The target is a bacterial aldo/keto reductase.

Target sequence: MRSYFIPIFGYLIARRIDSLQPPYSLFWRQVEQDAMPFCVEQNISIIAYSSLAQGLLTGKFGPEHKFQEGDHRSKNKLFNGDNYQRAQQALAQLRPIADRHQCTLAQLSLAWLMSQPQTNAIAGFRNSAQAIDNAQAVEVKLSADELQDIDQIGRLVTDHLDDNPVMWDL

Starting antibody Fv, numbered sequentially along each chain: VH: EVQLQQSGTVLARPGASVKMSCKASGYPFAVYDMHWVKQRPGQGLEWIGTIYPYNGLASYNQKFKGKAKLTAVTSASTAYMEVSSLTNEDSAVYYCTRQDRVGRPYLGYWGQGTSVTVSS VL: DVLMTQTPLSLPVSLGDQASISCRSSQSLLLLDISLFLEWYLQKPGQSPKLLIYKVSNRFSGVPDRFSGSGSGTDFTLKISRVEAEDLGVYYCFQNFRRATFGGGTKLEIK

Structure prediction before any mutation:
Amino acid sequence: MRSYFIPIFGYLIARRIDSLQPPYSLFWRQVEQDAMPFCVEQNISIIAYSSLAQGLLTGKFGPEHKFQEGDHRSKNKLFNGDNYQRAQQALAQLRPIADRHQCTLAQLSLAWLMSQPQTNAIAGFRNSAQAIDNAQAVEVKLSADELQDIDQIGRLVTDHLDDNPVMWDL
Amino acid sequence: EVQLQQSGTVLARPGASVKMSCKASGYPFAVYDMHWVKQRPGQGLEWIGTIYPYNGLASYNQKFKGKAKLTAVTSASTAYMEVSSLTNEDSAVYYCTRQDRVGRPYLGYWGQGTSVTVSS
Amino acid sequence: DVLMTQTPLSLPVSLGDQASISCRSSQSLLLLDISLFLEWYLQKPGQSPKLLIYKVSNRFSGVPDRFSGSGSGTDFTLKISRVEAEDLGVYYCFQNFRRATFGGGTKLEIK
Repeated sequence: MRSYFIPIFGYLIARRIDSLQPPYSLFWRQVEQDAMPFCVEQNISIIAYSSLAQGLLTGKFGPEHKFQEGDHRSKNKLFNGDNYQRAQQALAQLRPIADRHQCTLAQLSLAWLMSQPQTNAIAGFRNSAQAIDNAQAVEVKLSADELQDIDQIGRLVTDHLDDNPVMWDL
Repeated sequence: EVQLQQSGTVLARPGASVKMSCKASGYPFAVYDMHWVKQRPGQGLEWIGTIYPYNGLASYNQKFKGKAKLTAVTSASTAYMEVSSLTNEDSAVYYCTRQDRVGRPYLGYWGQGTSVTVSS
Repeated sequence: DVLMTQTPLSLPVSLGDQASISCRSSQSLLLLDISLFLEWYLQKPGQSPKLLIYKVSNRFSGVPDRFSGSGSGTDFTLKISRVEAEDLGVYYCFQNFRRATFGGGTKLEIK
């Protein structure tokens, strides 16, 4: 499959049979402002990368977790300071919803993400446990009320982020 | 520009149903929530519910569950509300209003309102 | 559902006066960032409602700086520093955290 890339809204868009591959997760949603409406109008797929926010949305990192020096995540805006604390509190509020569905936080977050317009998640699904988690996330069916709750819980984090589509501090 | 054009005045009998429309233009209809608001003559605003046109899922104020039904046709950029089993208390102006994008979840754009009168 | 209670129901003023409108929620709108979900709307006679303030204190585009919002928790306030004739109408607070609700309205009118 062959594509050109065109810069639109700070992202590159592949031409025809086309996809946009932005960072996109419950905790990083800048793509929704302008690019997603355009993709819906033009029938362009959104193939989300960092769909679990570099593992943050799995819940495996606790509030007191320390990342080793040189860890790539130390430069990710979501893993620094107040953003990390907001993320941990948002995860705590997501747990009851995940428990009702008997699913993991990762599966819940992916189910929400895949419910978004034109959106599919990047996963190593052919050769990894992530592919199994993606398949199981498809079976999580969220009500309209649950989608709104998850959306609003995610905003505890995202409303404090800047509008820069770049996830990383320079 | 964003515009929401609502259907015209309705005169209805008690017990009937009315289906009103809200035609959207100037933006990608499918990805913005559409809200509906009721206002009886001389009264305040009541939130009825919301629909996300992309997936057709609706959420309702408990007071209006079973009374109002929200739908959307994305190919026509039109949201609909049906109010059933009409009584005099359903006589009101009904507004559609679009919620803004993620991160700005406010009702920035309003239709002109549809007046419904239920004769007793 | 969250109940929003506005006071006063009617607020008579002279032009040029300061006006203050209160809104109280039956539940705290505190999630980590309580200000995300509280809004103010103005409805002038014969017109659709128009957004004034979102996120407690942010003025919507085109709203004059004489309008200001404040508050936290369950208590919120809209102030108008110098009332003009174009400000007359009914003011509504609105919460959009969960199933959304409007306050009962406050009519701003001339003495």

All structures and effects on binding here are a prediction model's presumably reasonable guesses, not measurements.

## Trial 1: heavy S59Y

Q: What happens when heavy S59Y puts a large aromatic side chain into CDR-H2?

A: The modelled interface is about as good as before. Heavy Ser59 hydrogen-bonds to target Asp145, whereas tyrosine rests against target Gln148. Trading a polar contact for packing seems to come out even, so the starting design remains the parent, the best design so far and the base for the next trial.

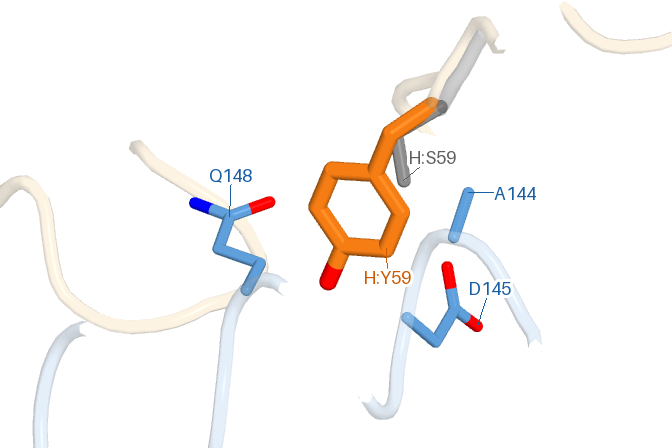
Heavy S59Y near target Ala144, Asp145 and Gln148, with the old side chain gray, the new one orange and target residues blue. Throughout, dashed lines are the polar contacts of just the one model drawn; the text goes by what most predictions agree on, which may be fewer bonds.

## Trial 2: light L32Y

Q: How does CDR-L1 take an aromatic ring in place of leucine, with light L32Y?

A: This replacement is expected to reduce affinity. Light Leu32 makes a hydrophobic contact with Leu156 on a target helix, but the tyrosine cannot be placed reliably. Its long, rigid ring may suit that surface less well than a compact aliphatic group.

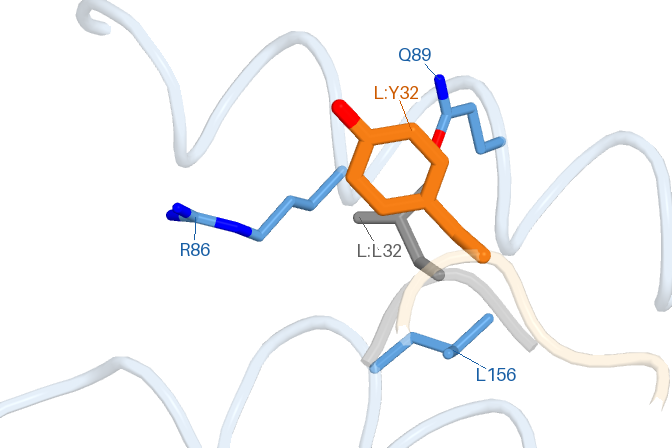
Light L32Y with target Arg86, Gln89 and Leu156.

## Trial 3: light F97H

Q: Light F97H gives CDR-L3 a smaller, more polar ring. What follows?

A: The modelled interface deteriorates sharply. Light Phe97 lies against target Gln152, while the histidine's position is uncertain. A nonpolar ring may be important here, although there is no dependable new geometry to show why.

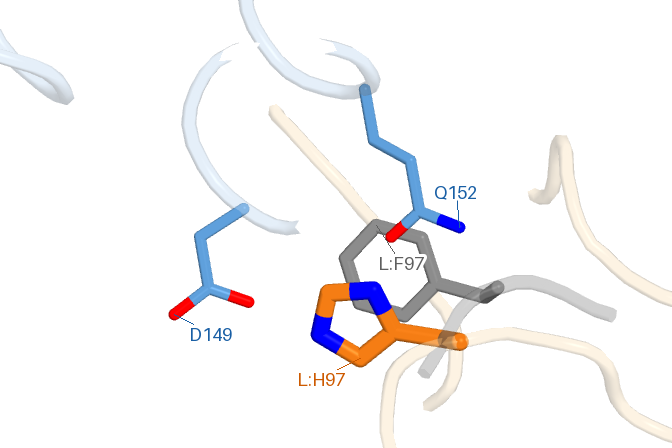
Light F97H beside target Asp149 and Gln152.

## Trial 4: light R98Y

Q: What does exchanging a positive charge for a ring, light R98Y, do in CDR-L3?

A: It is expected to reduce affinity greatly. Light Arg98 forms a salt bridge with target Asp149, and the tyrosine has no well-defined placement. This trial alone cannot separate losing the charge from having to accommodate a bulky ring.

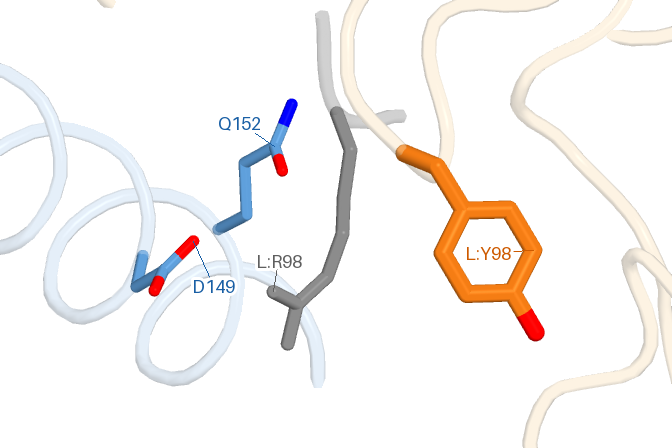
Light R98Y laid onto the parent's pose, with target Asp149 and Gln152.

## Trial 5: light L32Q

Q: How does a polar amide fare in CDR-L1, with light L32Q?

A: The modelled interface deteriorates. Where leucine sits against target Leu156, glutamine only grazes it. The side chains are similar in size, which suggests that hydrophobic character matters at this position.

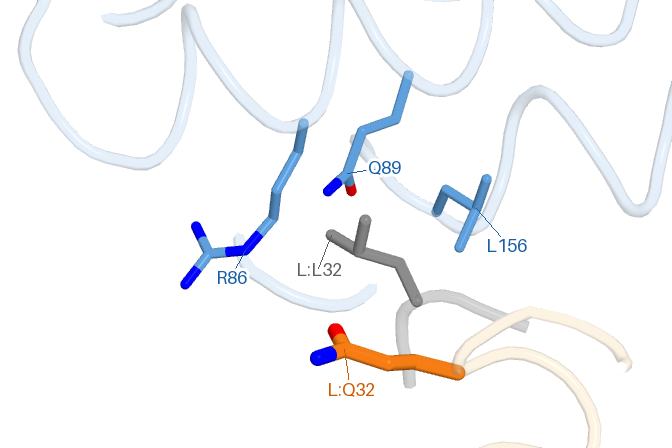
Light L32Q near target Arg86, Gln89 and Leu156.

## Trial 6: light R99Y

Q: What comes of light R99Y, which replaces the other CDR-L3 arginine?

A: A large reduction in affinity is expected. Light Arg99 pairs with the negative charge of target Asp145. Tyrosine cannot form that salt bridge, and where it settles is unclear. The lost charge, the ring's shape or both could be responsible.

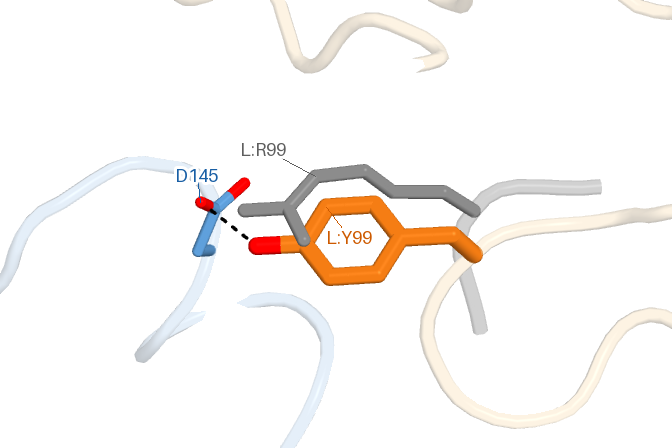
Light R99Y with target Asp145.

## Trial 7: heavy Y54N

Q: Heavy Y54N exchanges a CDR-H2 ring for a short amide. What is the effect?

A: The modelled interface improves, and this design becomes the parent. Heavy Tyr54 rests on target Pro117 and hydrogen-bonds to the backbone of target Gln118. Asparagine keeps the proline contact but bonds to the backbone of target Ser115 instead.

The surroundings adjust too. Heavy Pro28 gains target Val40, while heavy Val31 and Tyr52 leave target Pro117 for Met36 and Ala144, respectively. Light Leu31 loses target Gln93. The shorter side chain may let the heavy loops settle more comfortably against the neighboring helices.

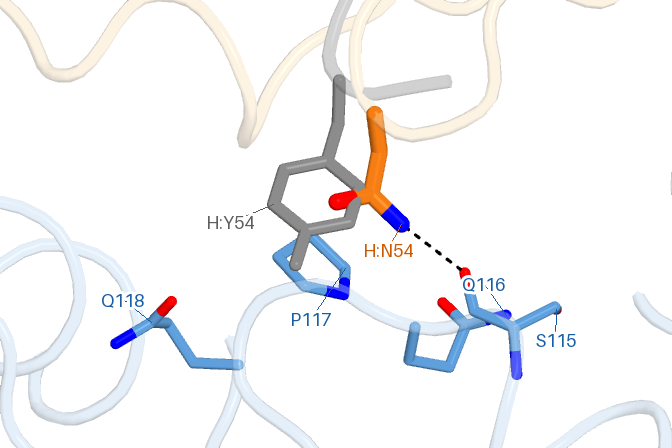
Heavy Y54N alongside target Ser115, Gln116, Pro117 and Gln118.

## Trial 8: light R98G

Q: What if light R98G removes a CDR-L3 side chain altogether?

A: Predicted affinity is essentially unchanged, and the parent keeps arginine. Glycine cannot make a salt bridge and only brushes target Gln152. Elsewhere, heavy Tyr52 gains a hydrogen bond to target Gln148, heavy Ser59 meets target Ala144, and heavy Asp100 gains a backbone hydrogen bond with target Arg155. Heavy Arg101 loses target Met36, and light Leu31 loses target Gln152 and Ile153.

These shifts may offset one another. Although the parent differs, the result suggests that R98Y suffers more from the added ring than from the missing charge.

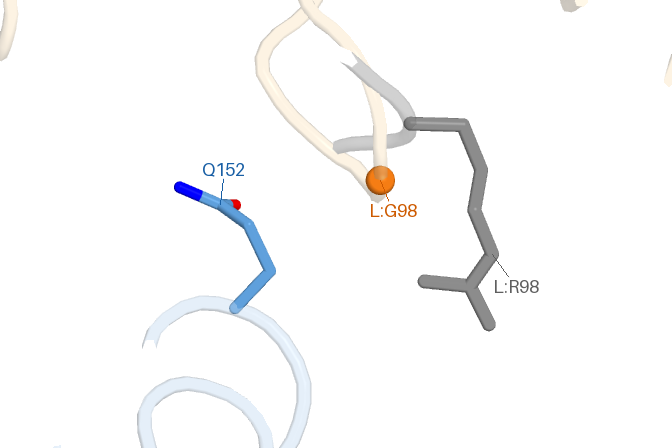
Light R98G near target Gln152, with the old binder laid onto the new pose.

## Trial 9: light F97Y

Q: Does adding a hydroxyl to the CDR-L3 ring, light F97Y, make a difference?

A: It is expected to reduce affinity. Both residues make a backbone hydrogen bond with target Gln152. Light Ile34 shifts from target Leu156 to His160, and light Arg99 adds packing against target Asp145. These contacts do not clearly explain the decline, though histidine and tyrosine both bring polarity to a ring that may be better without it.

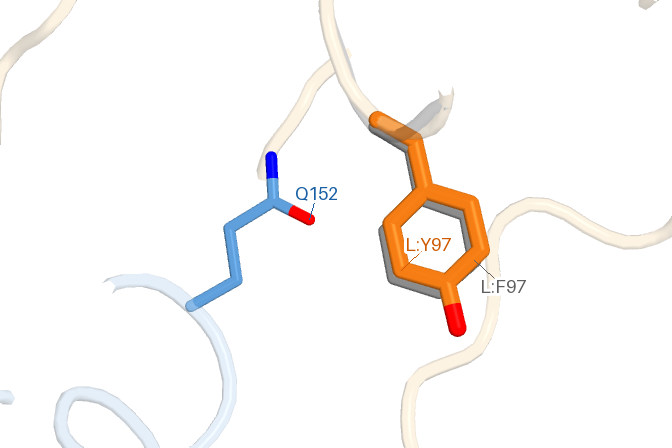
Light F97Y beside target Gln152.

## Trial 10: light D33T

Q: Light D33T removes a negative charge from CDR-L1. How does the design respond?

A: The modelled interface holds about level, and the replacement is not kept. Neither aspartate nor threonine touches the target consistently, which probably explains the indifference. Heavy Val102 picks up target Glu32 and light Phe97 packs against target Gln152, while heavy Ser59 loses its hydrogen bond to target Asp145.

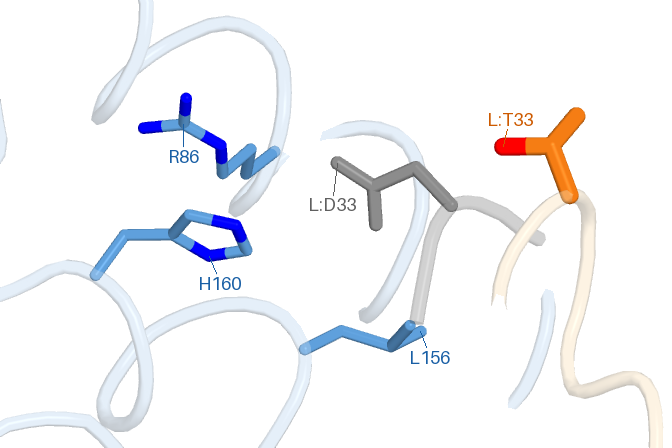
Light D33T with target Arg86, Leu156 and His160.

## Trial 11: heavy V31Y

Q: What does a much larger side chain do in CDR-H1, with heavy V31Y?

A: The modelled interface deteriorates severely. Heavy Val31 nestles against target Met36, Pro37 and Val40, a hydrophobic patch on a helix. Tyrosine keeps those contacts, reaches target Pro117 and hydrogen-bonds to the backbone of target Glu32.

The cost appears in CDR-H3, where heavy Arg101 loses its packing with target Glu32 and Met36, and heavy Val102 loses target Arg29. The ring plausibly makes its own contacts at the expense of the neighboring loop.

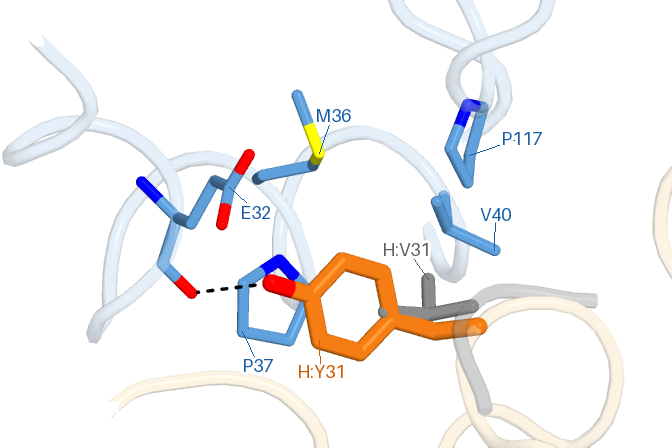
Heavy V31Y among target Glu32, Met36, Pro37, Val40 and Pro117.

## Trial 12: heavy N55Q

Q: Heavy N55Q lengthens a CDR-H2 amide by one carbon. What does that change?

A: The replacement is expected to enhance affinity, and it joins Y54N in the parent. Heavy Asn55 hardly reaches target Leu147. Glutamine packs against it and hydrogen-bonds to the backbone of target Ser115, so the extra length apparently serves both purposes.

Heavy Val31 also regains target Pro117, heavy Leu57 meets target Ser143, and light Phe97 packs against target Gln152. The hydrogen bond from heavy Ser59 to target Asp145 is lost.

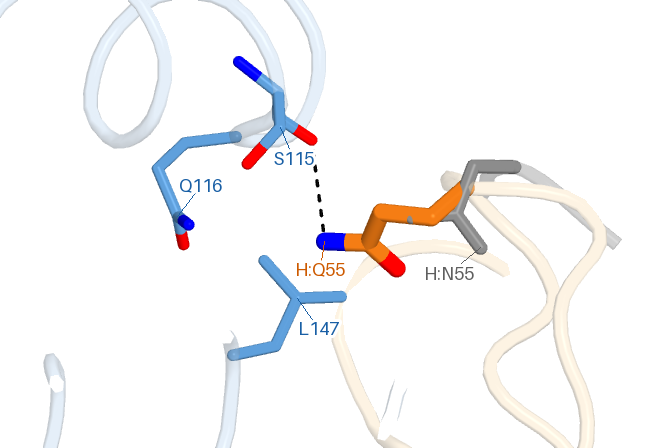
Heavy N55Q near target Ser115, Gln116 and Leu147.

## Trial 13: light F97H

Q: How does light F97H fare in CDR-L3 with both heavy replacements in place?

A: Once again, the modelled interface deteriorates sharply. Histidine retains the backbone hydrogen bond with target Gln152 but lacks phenylalanine's packing against that residue. Light Arg99 also loses its backbone hydrogen bond with target Gln148, although heavy Ser59 recovers its bond to target Asp145. The same outcome in two parents points to a preference for phenylalanine's nonpolar face.

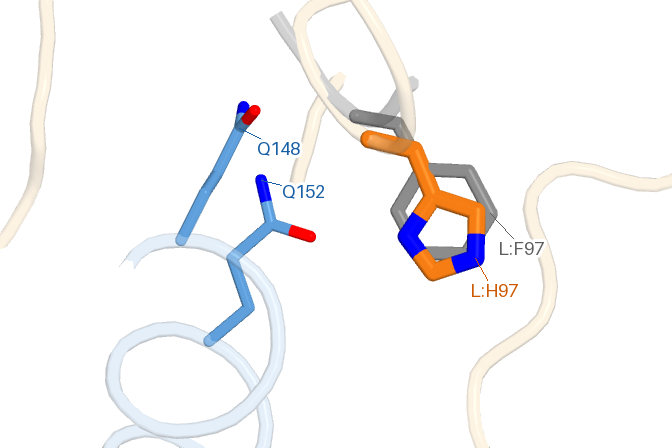
Light F97H with target Gln148 and Gln152.

## Trial 14: light L32I

Q: What happens when light L32I moves the branch point of a CDR-L1 side chain?

A: Little change in affinity is expected, and the parent stays as it is. Isoleucine, like leucine, contacts target Gln89, Gln93 and Leu156, though neighboring light Leu31 loses target Ile153. Together with the tyrosine and glutamine results, this suggests that the site favors a medium-sized aliphatic group, with some freedom in its shape.

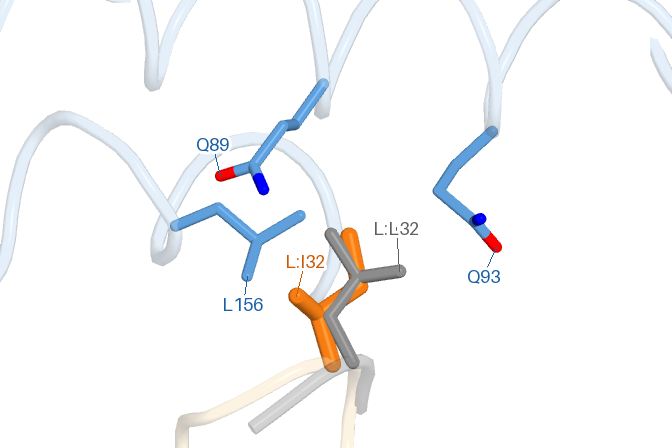
Light L32I beside target Gln89, Gln93 and Leu156.

## The final design

The best design carries heavy Y54N and heavy N55Q. Its modelled interface is greatly improved over the start and is predicted with confidence.

Final sequences: VH: EVQLQQSGTVLARPGASVKMSCKASGYPFAVYDMHWVKQRPGQGLEWIGTIYPNQGLASYNQKFKGKAKLTAVTSASTAYMEVSSLTNEDSAVYYCTRQDRVGRPYLGYWGQGTSVTVSS VL: DVLMTQTPLSLPVSLGDQASISCRSSQSLLLLDISLFLEWYLQKPGQSPKLLIYKVSNRFSGVPDRFSGSGSGTDFTLKISRVEAEDLGVYYCFQNFRRATFGGGTKLEIK

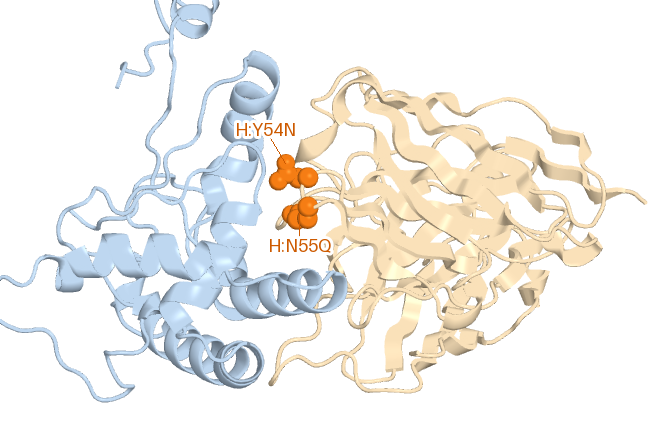
The final complex, with the target pale blue, the binder pale orange and the side chains changed by heavy Y54N and N55Q as orange spheres.

## What this target wants

On the heavy chain, the predictions favor amides that reach the backbone of target Ser115: Asn54, which also lies against target Pro117, and the longer Gln55, which reaches target Leu147. Compact, nonpolar heavy Pro28 and Val31 cover the patch around target Pro37 and Val40. Beside them, heavy Arg101, never itself replaced, forms a salt bridge with target Glu32 and a hydrogen bond to Gln116, despite the nearby positive charge of target Arg29.

On the light chain, they favor leucine or isoleucine at position 32 against target Leu156, and phenylalanine at 97 against target Gln152. Light Lys55, Arg98 and Arg99 pair with target Asp159, Asp149 and Asp145, respectively. Of these, light Arg99 looks worth keeping, Arg98 can give way to glycine, and Lys55 is untested. Heavy position 59 and light position 33 tolerate the replacements tried.

The predictions argue against tyrosine at heavy 31 or light 32, 98 and 99, glutamine at light 32, and more polar rings at light 97. They favor a side chain that fits its own patch while leaving the neighboring loops room to reach theirs.